The target is the GTP cyclohydrolase 1 type 2 homolog from Borreliella burgdorferi.

Target sequence: MNVRDLSFKLNSIFDINKYEHIDKNLNGLQVGNINAKVNKVAFAVDASFSTLKEAKGNDFLITHHGIFWSKKERIVSNMYDKTKFLIENNLALYSVHLPMDAHSVYSHSKVFSDFLGLKNSFAFANYGGVNLGIIADSVFSFSEILEKIKKENKHILFSKKFKESVNKVAIVSGSGYSFFEEALCHDVDLFITGDTSHQIYSLAEEFGVNLIFAGHYFTETFGLIKLMEDFKIQEDLEVKFICKNTNL

Starting minibinder sequence: SRERKIASLERFERRVEAMLEESMREEASSDGGSSSSSRRRARRRKFNARARKLLDRIRKKLRRLRQ

The predicted pose of the binder on its target:
């Protein structure tokens, strides 16, 4: 398998062109020799320089956040250094942002809901005609859900319990607080997102809806890990997850 | 504060009104011919009903706060 073959497979999985009109990230192959052979694939949330250095020796790096966020970006300064590093180390960079969040299987929110044991999920959180989050049913209490999360992330940003009973949960990975009002229209008992938000606390208190701000980084690992595990089994690739946890 | 609560609920009211209006526009233009569209229509109807009920709750809370 070469860089072109893997890139085309990923483009097909995520239907990346569908999201071009709403996503600032340049989804797809951002840097790479399309004819280069791929045996070792690394996965990471961010394309930080520390991530690129740890990815050295791999053939292909898949990230949720890429290095190109506009079609008119110049390769100078930090962009020059990252691009030079990628080229000199024969490391292809593929990035998938909103297409992953909207994916029926590899959505960070969907995989997170499965991890929590939630059931009967459906897509919500409309952004430009696509849904970036999920709503699901719970048989678990607030404390049980929170403890499941804390077992995997000791550094959750904030949680607030207004009631113990939770029947319906909304999850939006990353910076999802702007979808809180939509979640309230679905009569949820718990709203989980990555980033903190002062703005929604008043409404959460007023309507008695529990909050968990589980961390932007943490909530955006789930889809990548699921994809990585499927690639290990199905594609006969050597895979590695690079953890550069920001604790944010 | 009481003023902060009122402002928050007013923003929420406008947001719910906008979402309901958009949902009703999509309902009027939706394809009625597929089985997957049947499930989407059912979810949209449930959303609309809940949004209307939520608007009533918001307006009741605003009336009490403005007294």
């Amino acid at each position: 398998m070469n860089v072109r073959d893997l890139s085309f497979k990923l483009n097909s999985i995520f239907d990346i062109n569908k999201y071009e009109h709403i996503d600032k990230n340049l989804n797809g192959l951002q840097v790479g020799n399309i004819n280069a052979k791929v045996n070792k694939v690394a996965f990471a949330v961010d394309a930080s320089f520390s991530t690129l250095k740890e990815a050295k020796g791999n053939d292909f790096l898949i990230t949720h956040h890429g290095i190109f966020w506009s079609k008119k970006e110049r390769i100078v300064s930090n962009m020059y250094d990252k691009t030079k590093f990628l080229i000199e180390n024969n490391l292809a960079l593929y990035s998938v942002h909103l297409p992953m969040d909207a994916h029926s299987v590899y959505s960070h929110s969907k995989v997170f809901s499965d991890f929590l044991g939630l059931k009967n999920s459906f897509a919500f959180a409309n952004y430009g005609g696509v849904n970036l989050g999920i709503i699901a049913d719970s048989v678990f209490s607030f404390s049980e859900i929170l403890e499941k999360i804390k077992k995997e992330n000791k550094h959750i940003l904030f949680s607030k319990k207004f009631k113990e009973s939770v029947n319906k949960v909304a999850i939006v990975s990353g910076s999802g607080y702007s979808f809180f009002e939509e979640a309230l229209c679905h009569d949820v008992d718990l709203f989980i997102t990555g980033d903190t938000s002062h703005q929604i606390y008043s409404l959460a208190e007023e309507f008695g809806v529990n909050l968990i701000f589980a961390g932007h980084y943490f909530t955006e690992t789930f889809g990548l890990i699921k994809l990585m595990e499927d690639f290990k089994i199905q594609e006969d690739l050597e895979v590695k997850f690079i953890c550069k946890n920001t604790n944010l | 504060s009481r003023e902060r609560k009122i402002a928050s609920l007013e923003r929420f009211e406008r947001r719910v009104e906008a979402m309901l209006e958009e949902s009703m526009r999509e309902e009027a233009s939706s394809d009625g011919g597929s089985s997957s569209s049947s499930r989407r229509r059912a979810r949209r109807r449930k959303f609309n009903a809940r949004a209307r009920k939520l608007l009533d709750r918001i307006r009741k809370k605003l009336r009490r706060l403005r007294q």

Every statement about binding here rests on an assessment of predicted structures, so structures and outcomes alike are computed rather than measured.

Round 1 tries A49R, and this variant is predicted to bind slightly more tightly than the starting design. Position 49, in the binder's second helix, makes no lasting contact with the target as either alanine or arginine, so the contacts do not explain the gain. The substitution is carried forward.

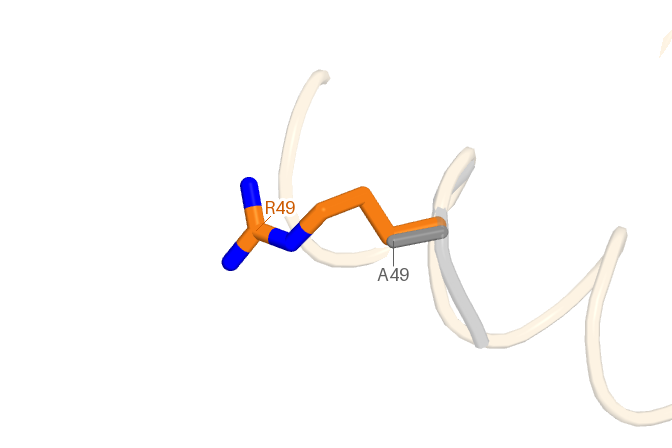
A49R, with no target residue near enough to draw; close-ups show the old side chain in gray, the new one in orange and any target residues in blue. Here and below, any dashes link polar atoms that lie close in one sampled model; some don't hold up in repeat predictions, and the text doesn't count them.

Round 2 applies S30I, and predicted binding is maintained. Neither serine nor isoleucine at this binder loop position engages the target. A few contacts shift elsewhere, including a new salt bridge from binder Lys5 to target Glu206, but they bring no net benefit, and Ser30 stays.

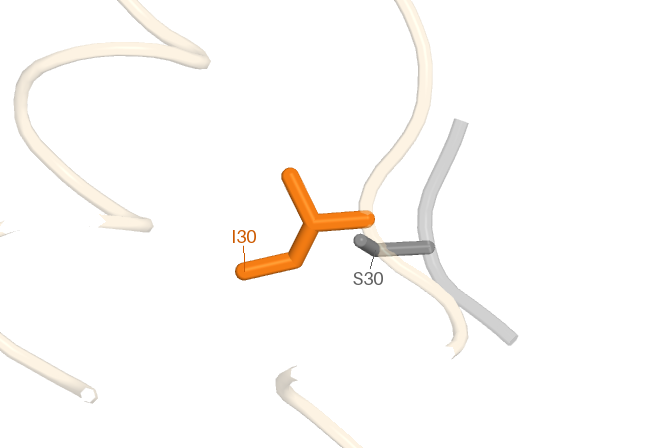
S30I, with no target residue close enough to show.

In round 3, R15K likely leaves complex formation unaffected. Arg15, in the binder's first helix, rests against target Glu181, and lysine keeps that contact while adding a salt bridge. Either positive side chain seems to suit this acidic neighbor. The substitution is not kept.

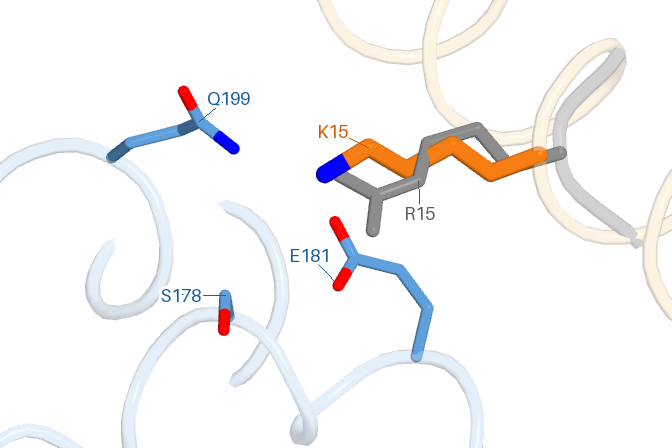
R15K with target Ser178, Glu181 and Gln199.

Round 4 tests R43T, and the prediction, in a word, is worse. Arg43 in the binder's second helix lies against target Phe122, a contact that threonine loses, presumably because it is too short to reach the ring. Binder Arg57 also comes away from target Phe207. Arg43 is retained.

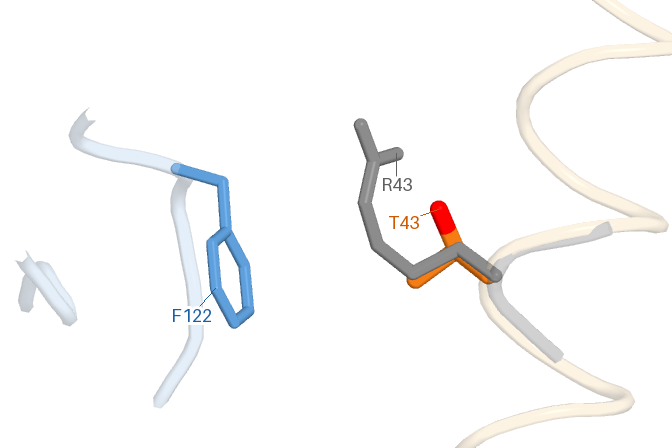
R43T with target Phe122.

With S8H and R15K introduced in round 5, predicted affinity falls. Binder Ser8, in the first helix, only grazes target Leu203, whereas histidine packs against Leu203 and Gln199 and hydrogen-bonds to the latter's backbone. Binder Lys15 again pairs with target Glu181. Since R15K alone is neutral, suspicion falls on His8 or the combination, although the added contacts do not explain the loss. Neither is kept.

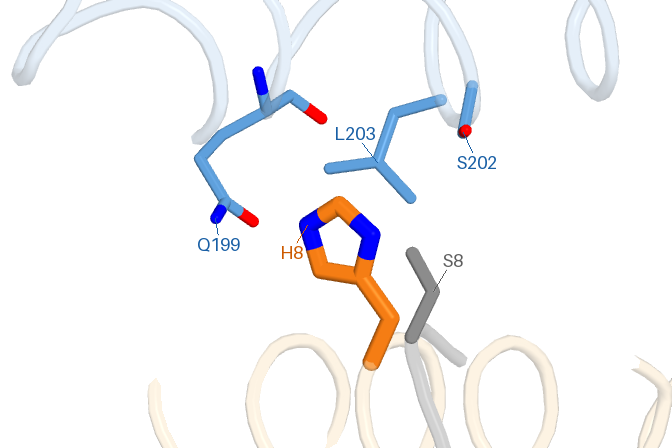
S8H with target Gln199, Ser202 and Leu203.

Introduced together in round 6, R57K and K61H give a predicted affinity that is severely compromised. Beforehand, both of these second-helix binder residues lean on target Phe207, and Lys61 also forms a salt bridge with target Glu206. The variant cannot be placed reliably on the target, so its contacts are unknown and neither substitution can be singled out. Both are dropped.

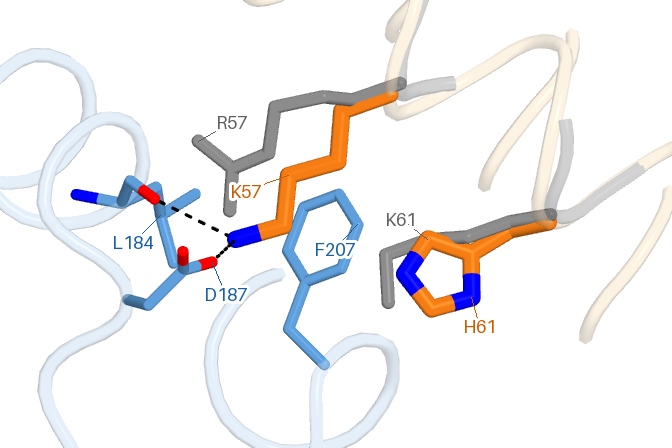
R57K and K61H, with the old binder overlaid on the new pose, and target Leu184, Asp187 and Phe207.

The R15E variant of round 7 is predicted to bind far less tightly than the best design so far. It puts a negative binder side chain beside target Glu181, where arginine or lysine sits comfortably, so charge repulsion is the likely cause. Binder Leu9 and Arg57 also lose their contacts with target Phe207, suggesting that the disturbance spreads. Arg15 stays.

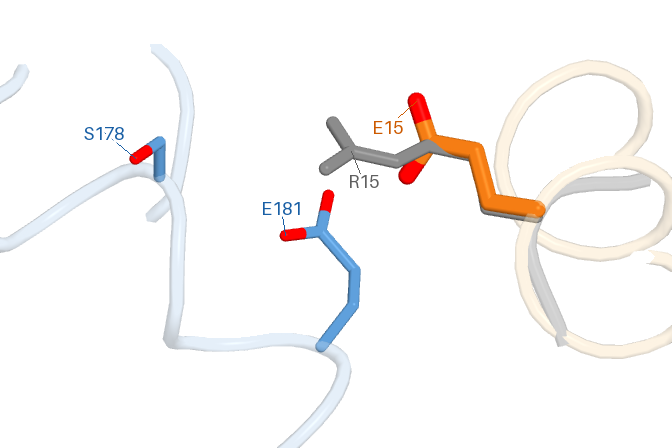
R15E with target Ser178 and Glu181.

With R50T applied in round 8, predicted binding is greatly enhanced. Arg50, in the binder's second helix, packs against target His186 but holds its positive charge near target Lys168. The small, neutral threonine settles against target Cys185 and Asp187 instead. Relief of repulsion is a plausible explanation: a residue can make contacts and still be a liability. R50T joins A49R in the best design so far.

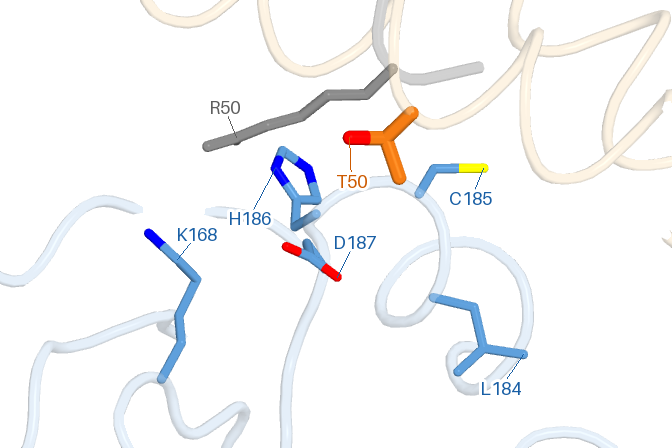
R50T with target Lys168, Leu184, Cys185, His186 and Asp187.

Round 9 takes K61H alone, which likely makes little difference to complex formation. Histidine keeps the packing against target Glu206 and Phe207 and trades the salt bridge for a hydrogen bond. Binder Arg64 now pairs with Glu206, perhaps compensating. This hints that R57K or the combination is responsible in round 6, though binder position 50 has changed in between. Lys61 remains.

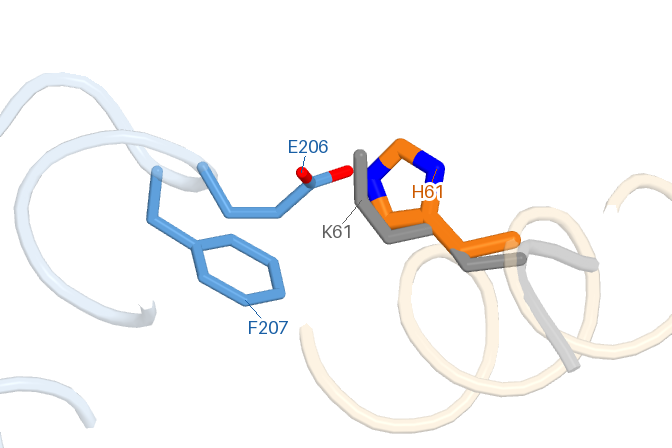
K61H with target Glu206 and Phe207.

Round 10 combines L54Y and R57I, and the short verdict on predicted binding is far worse. In the binder's second helix, Leu54 normally nestles against target Leu184 and Phe207, with Arg57 also on Phe207. No dependable bound arrangement emerges for the variant. Tyrosine may crowd the patch, or isoleucine may lack arginine's reach, but the effects cannot be separated. Both are discarded.

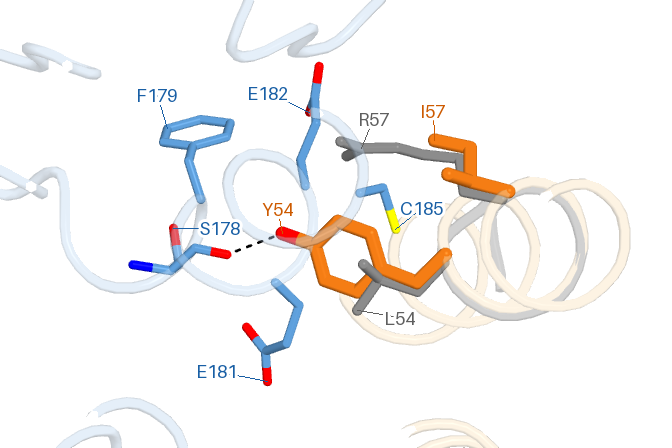
L54Y and R57I, with the old binder overlaid on the new pose, and target Ser178, Phe179, Glu181, Glu182 and Cys185.

With F12L and G33N introduced in round 11, computed affinity rises slightly. Leu12, in the binder's first helix, touches the same target residues as phenylalanine: Glu181, Leu184, Leu203 and Phe207. This largely hydrophobic patch apparently does not require an aromatic partner. Binder loop position 33 has no stable target contact before or after, while binder Thr50 gains one with target His186. The credit belongs to the pair, and both are carried forward.

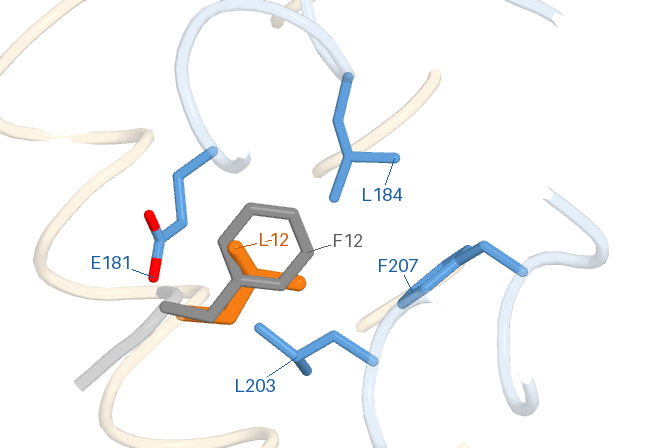
F12L with target Glu181, Leu184, Leu203 and Phe207.

Placed in the binder's second helix in round 12, S38R and A51S give a modelled affinity that is conserved. Position 38 stays off the interface, and serine at 51 brushes target Cys185 as lightly as alanine does. Binder Thr50 exchanges its packing for a hydrogen bond to the backbone of target Cys185, with no overall gain. Neither substitution is adopted.

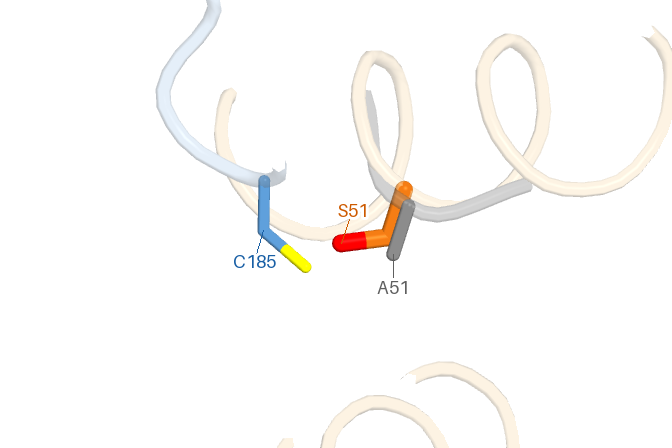
A51S with target Cys185.

In round 13, M19Y probably disfavors complex formation, though the prediction is uncertain. Methionine and tyrosine at this position in the binder's first helix both lie against target Glu181 and Glu182, so the contacts offer no clear explanation. A flexible chain may fit there more easily than a rigid ring. Met19 stays.

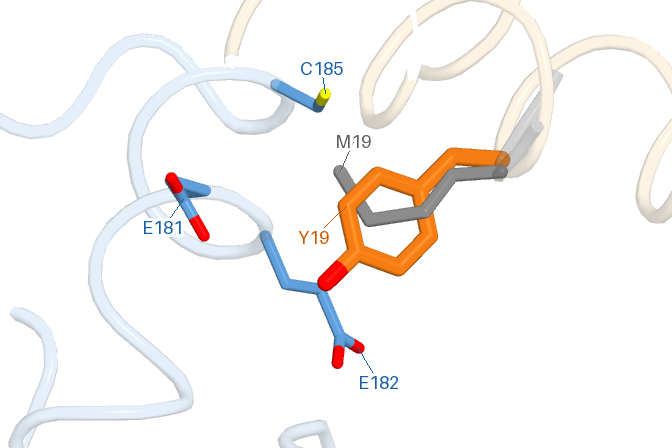
M19Y with target Glu181, Glu182 and Cys185.

Round 14 pairs K46Q with T50S, and one word sums up the prediction: neutral. In the binder's second helix, glutamine removes a positive charge near target Lys168, while serine only skims target Cys185 and Asp187, where threonine packs. Less repulsion might offset less packing, or both changes might matter little. The best design so far is unchanged.

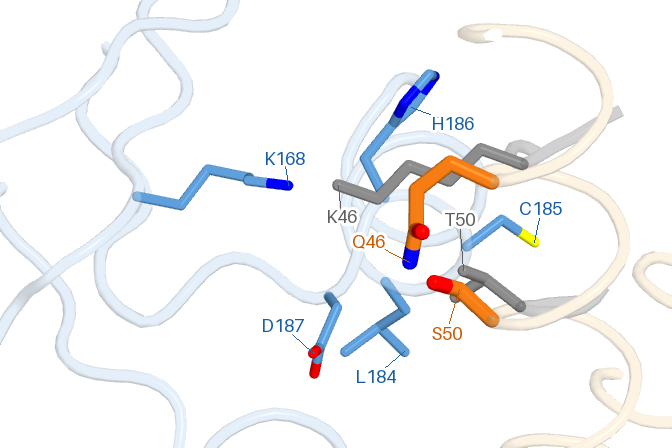
K46Q and T50S with target Lys168, Leu184, Cys185, His186 and Asp187.

With R4A and S8R introduced into the binder's first helix in round 15, predicted affinity holds steady. Position 4 has no persistent target contact either way. Arg8 reaches target Ser202 and Leu203, and binder Arg11 gains a salt bridge to target Glu181. Size alone at position 8 thus seems an unlikely explanation for round 5. The pair is not kept.

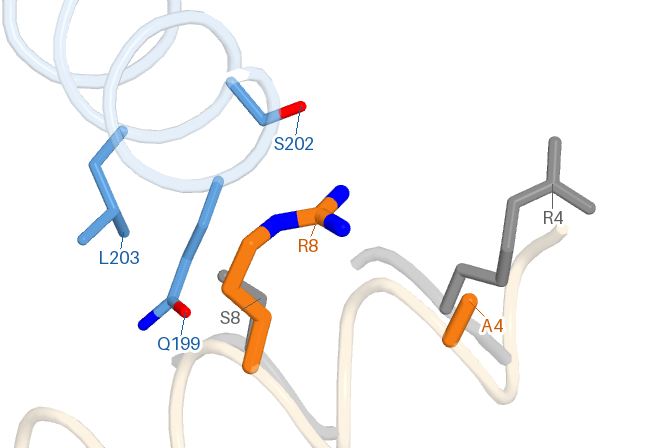
R4A and S8R with target Gln199, Ser202 and Leu203.

Introduced again in round 16, now into a binder carrying Leu12 and Asn33, K61H conserves the expected affinity. As before, histidine packs against target Glu206 and Phe207 and hydrogen-bonds to the glutamate, while binder Arg64 supplies a salt bridge in place of the lysine's. Lys61 is retained.

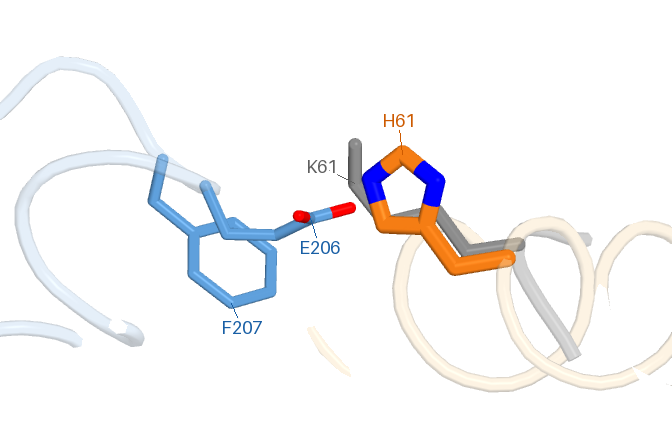
K61H beside target Glu206 and Phe207.

The Q67S variant of round 17 is predicted to bind about as tightly as the best design so far. Neither side chain at the binder's C-terminus holds a contact with the target, which fits the lack of effect. Gln67 stays.

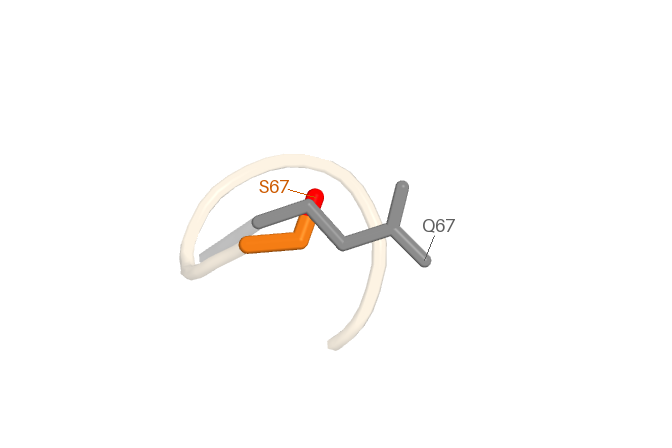
Q67S, with no target residue near enough to appear.

With T50N applied in round 18, binding is presumably maintained. Asparagine makes only glancing contact with target Cys185, His186 and Asp187, where threonine packs more fully. Together with the serine variant, this suggests that the gain in round 8 owes more to removing arginine than to any special fit of threonine. Binder Thr50 remains.

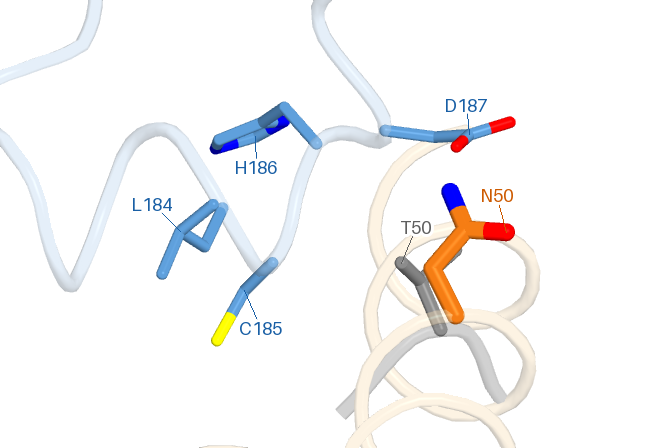
T50N with target Leu184, Cys185, His186 and Asp187.

In round 19, K5R and R15N together likely favor complex formation slightly. Both sit in the binder's first helix. Arg5 forms a salt bridge with target Glu206, where Lys5 has no regular contact. Asn15 replaces arginine's salt bridge to target Glu181 with a hydrogen bond and packing. Both target glutamates thus have a partner on this helix, though neither substitution can claim the gain alone. Both are kept.

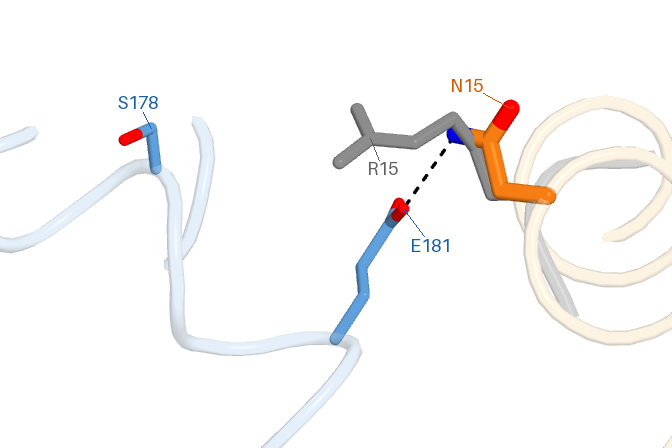
R15N with target Ser178 and Glu181.

This gives the best design overall, which carries K5R, F12L, R15N, G33N, A49R and R50T. It is predicted to bind far better than the starting design, and its interface is modelled with confidence.

Final sequence: SRERRIASLERLERNVEAMLEESMREEASSDGNSSSSSRRRARRRKFNRTARKLLDRIRKKLRRLRQ

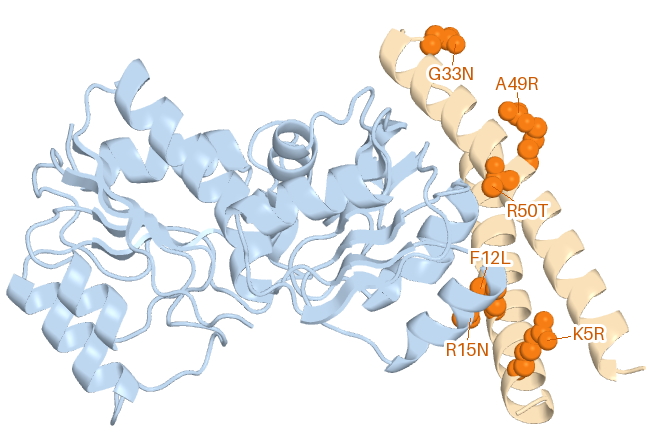
The whole final complex, with the target in pale blue, the binder in pale orange and the side chains that differ from the start as orange spheres.

The predictions favor a binder that covers target Leu184, Cys185 and Phe207 with hydrophobic side chains from both helices. Binder Leu9, Leu12, Leu54 and Ile58 gather around target Phe207, while binder Val16, Phe47 and Ala51 cover target Cys185. Long side chains complete the interface, with binder Met19 on target Glu181 and Glu182, Arg43 on target Phe122, and Arg57 on target Phe207.

Around that core, the predictions favor attention to local charge. Binder position 50, near target Lys168, does best with a small, neutral, polar side chain such as threonine, and replacing its arginine gives the one large gain. Binder position 15 suits a positive residue or a neutral hydrogen-bond donor facing target Glu181. Target Glu206 is partnered by binder Arg5 and Lys61, with histidine tolerated at 61.

In the binder, the predictions argue against a negative charge at 15, arginine at 50, shortening Arg43 to threonine and, less certainly, tyrosine at 19. They also disfavor the pairs S8H with R15K, R57K with K61H, and L54Y with R57I. Extra contacts alone do not reliably improve predicted binding to this target.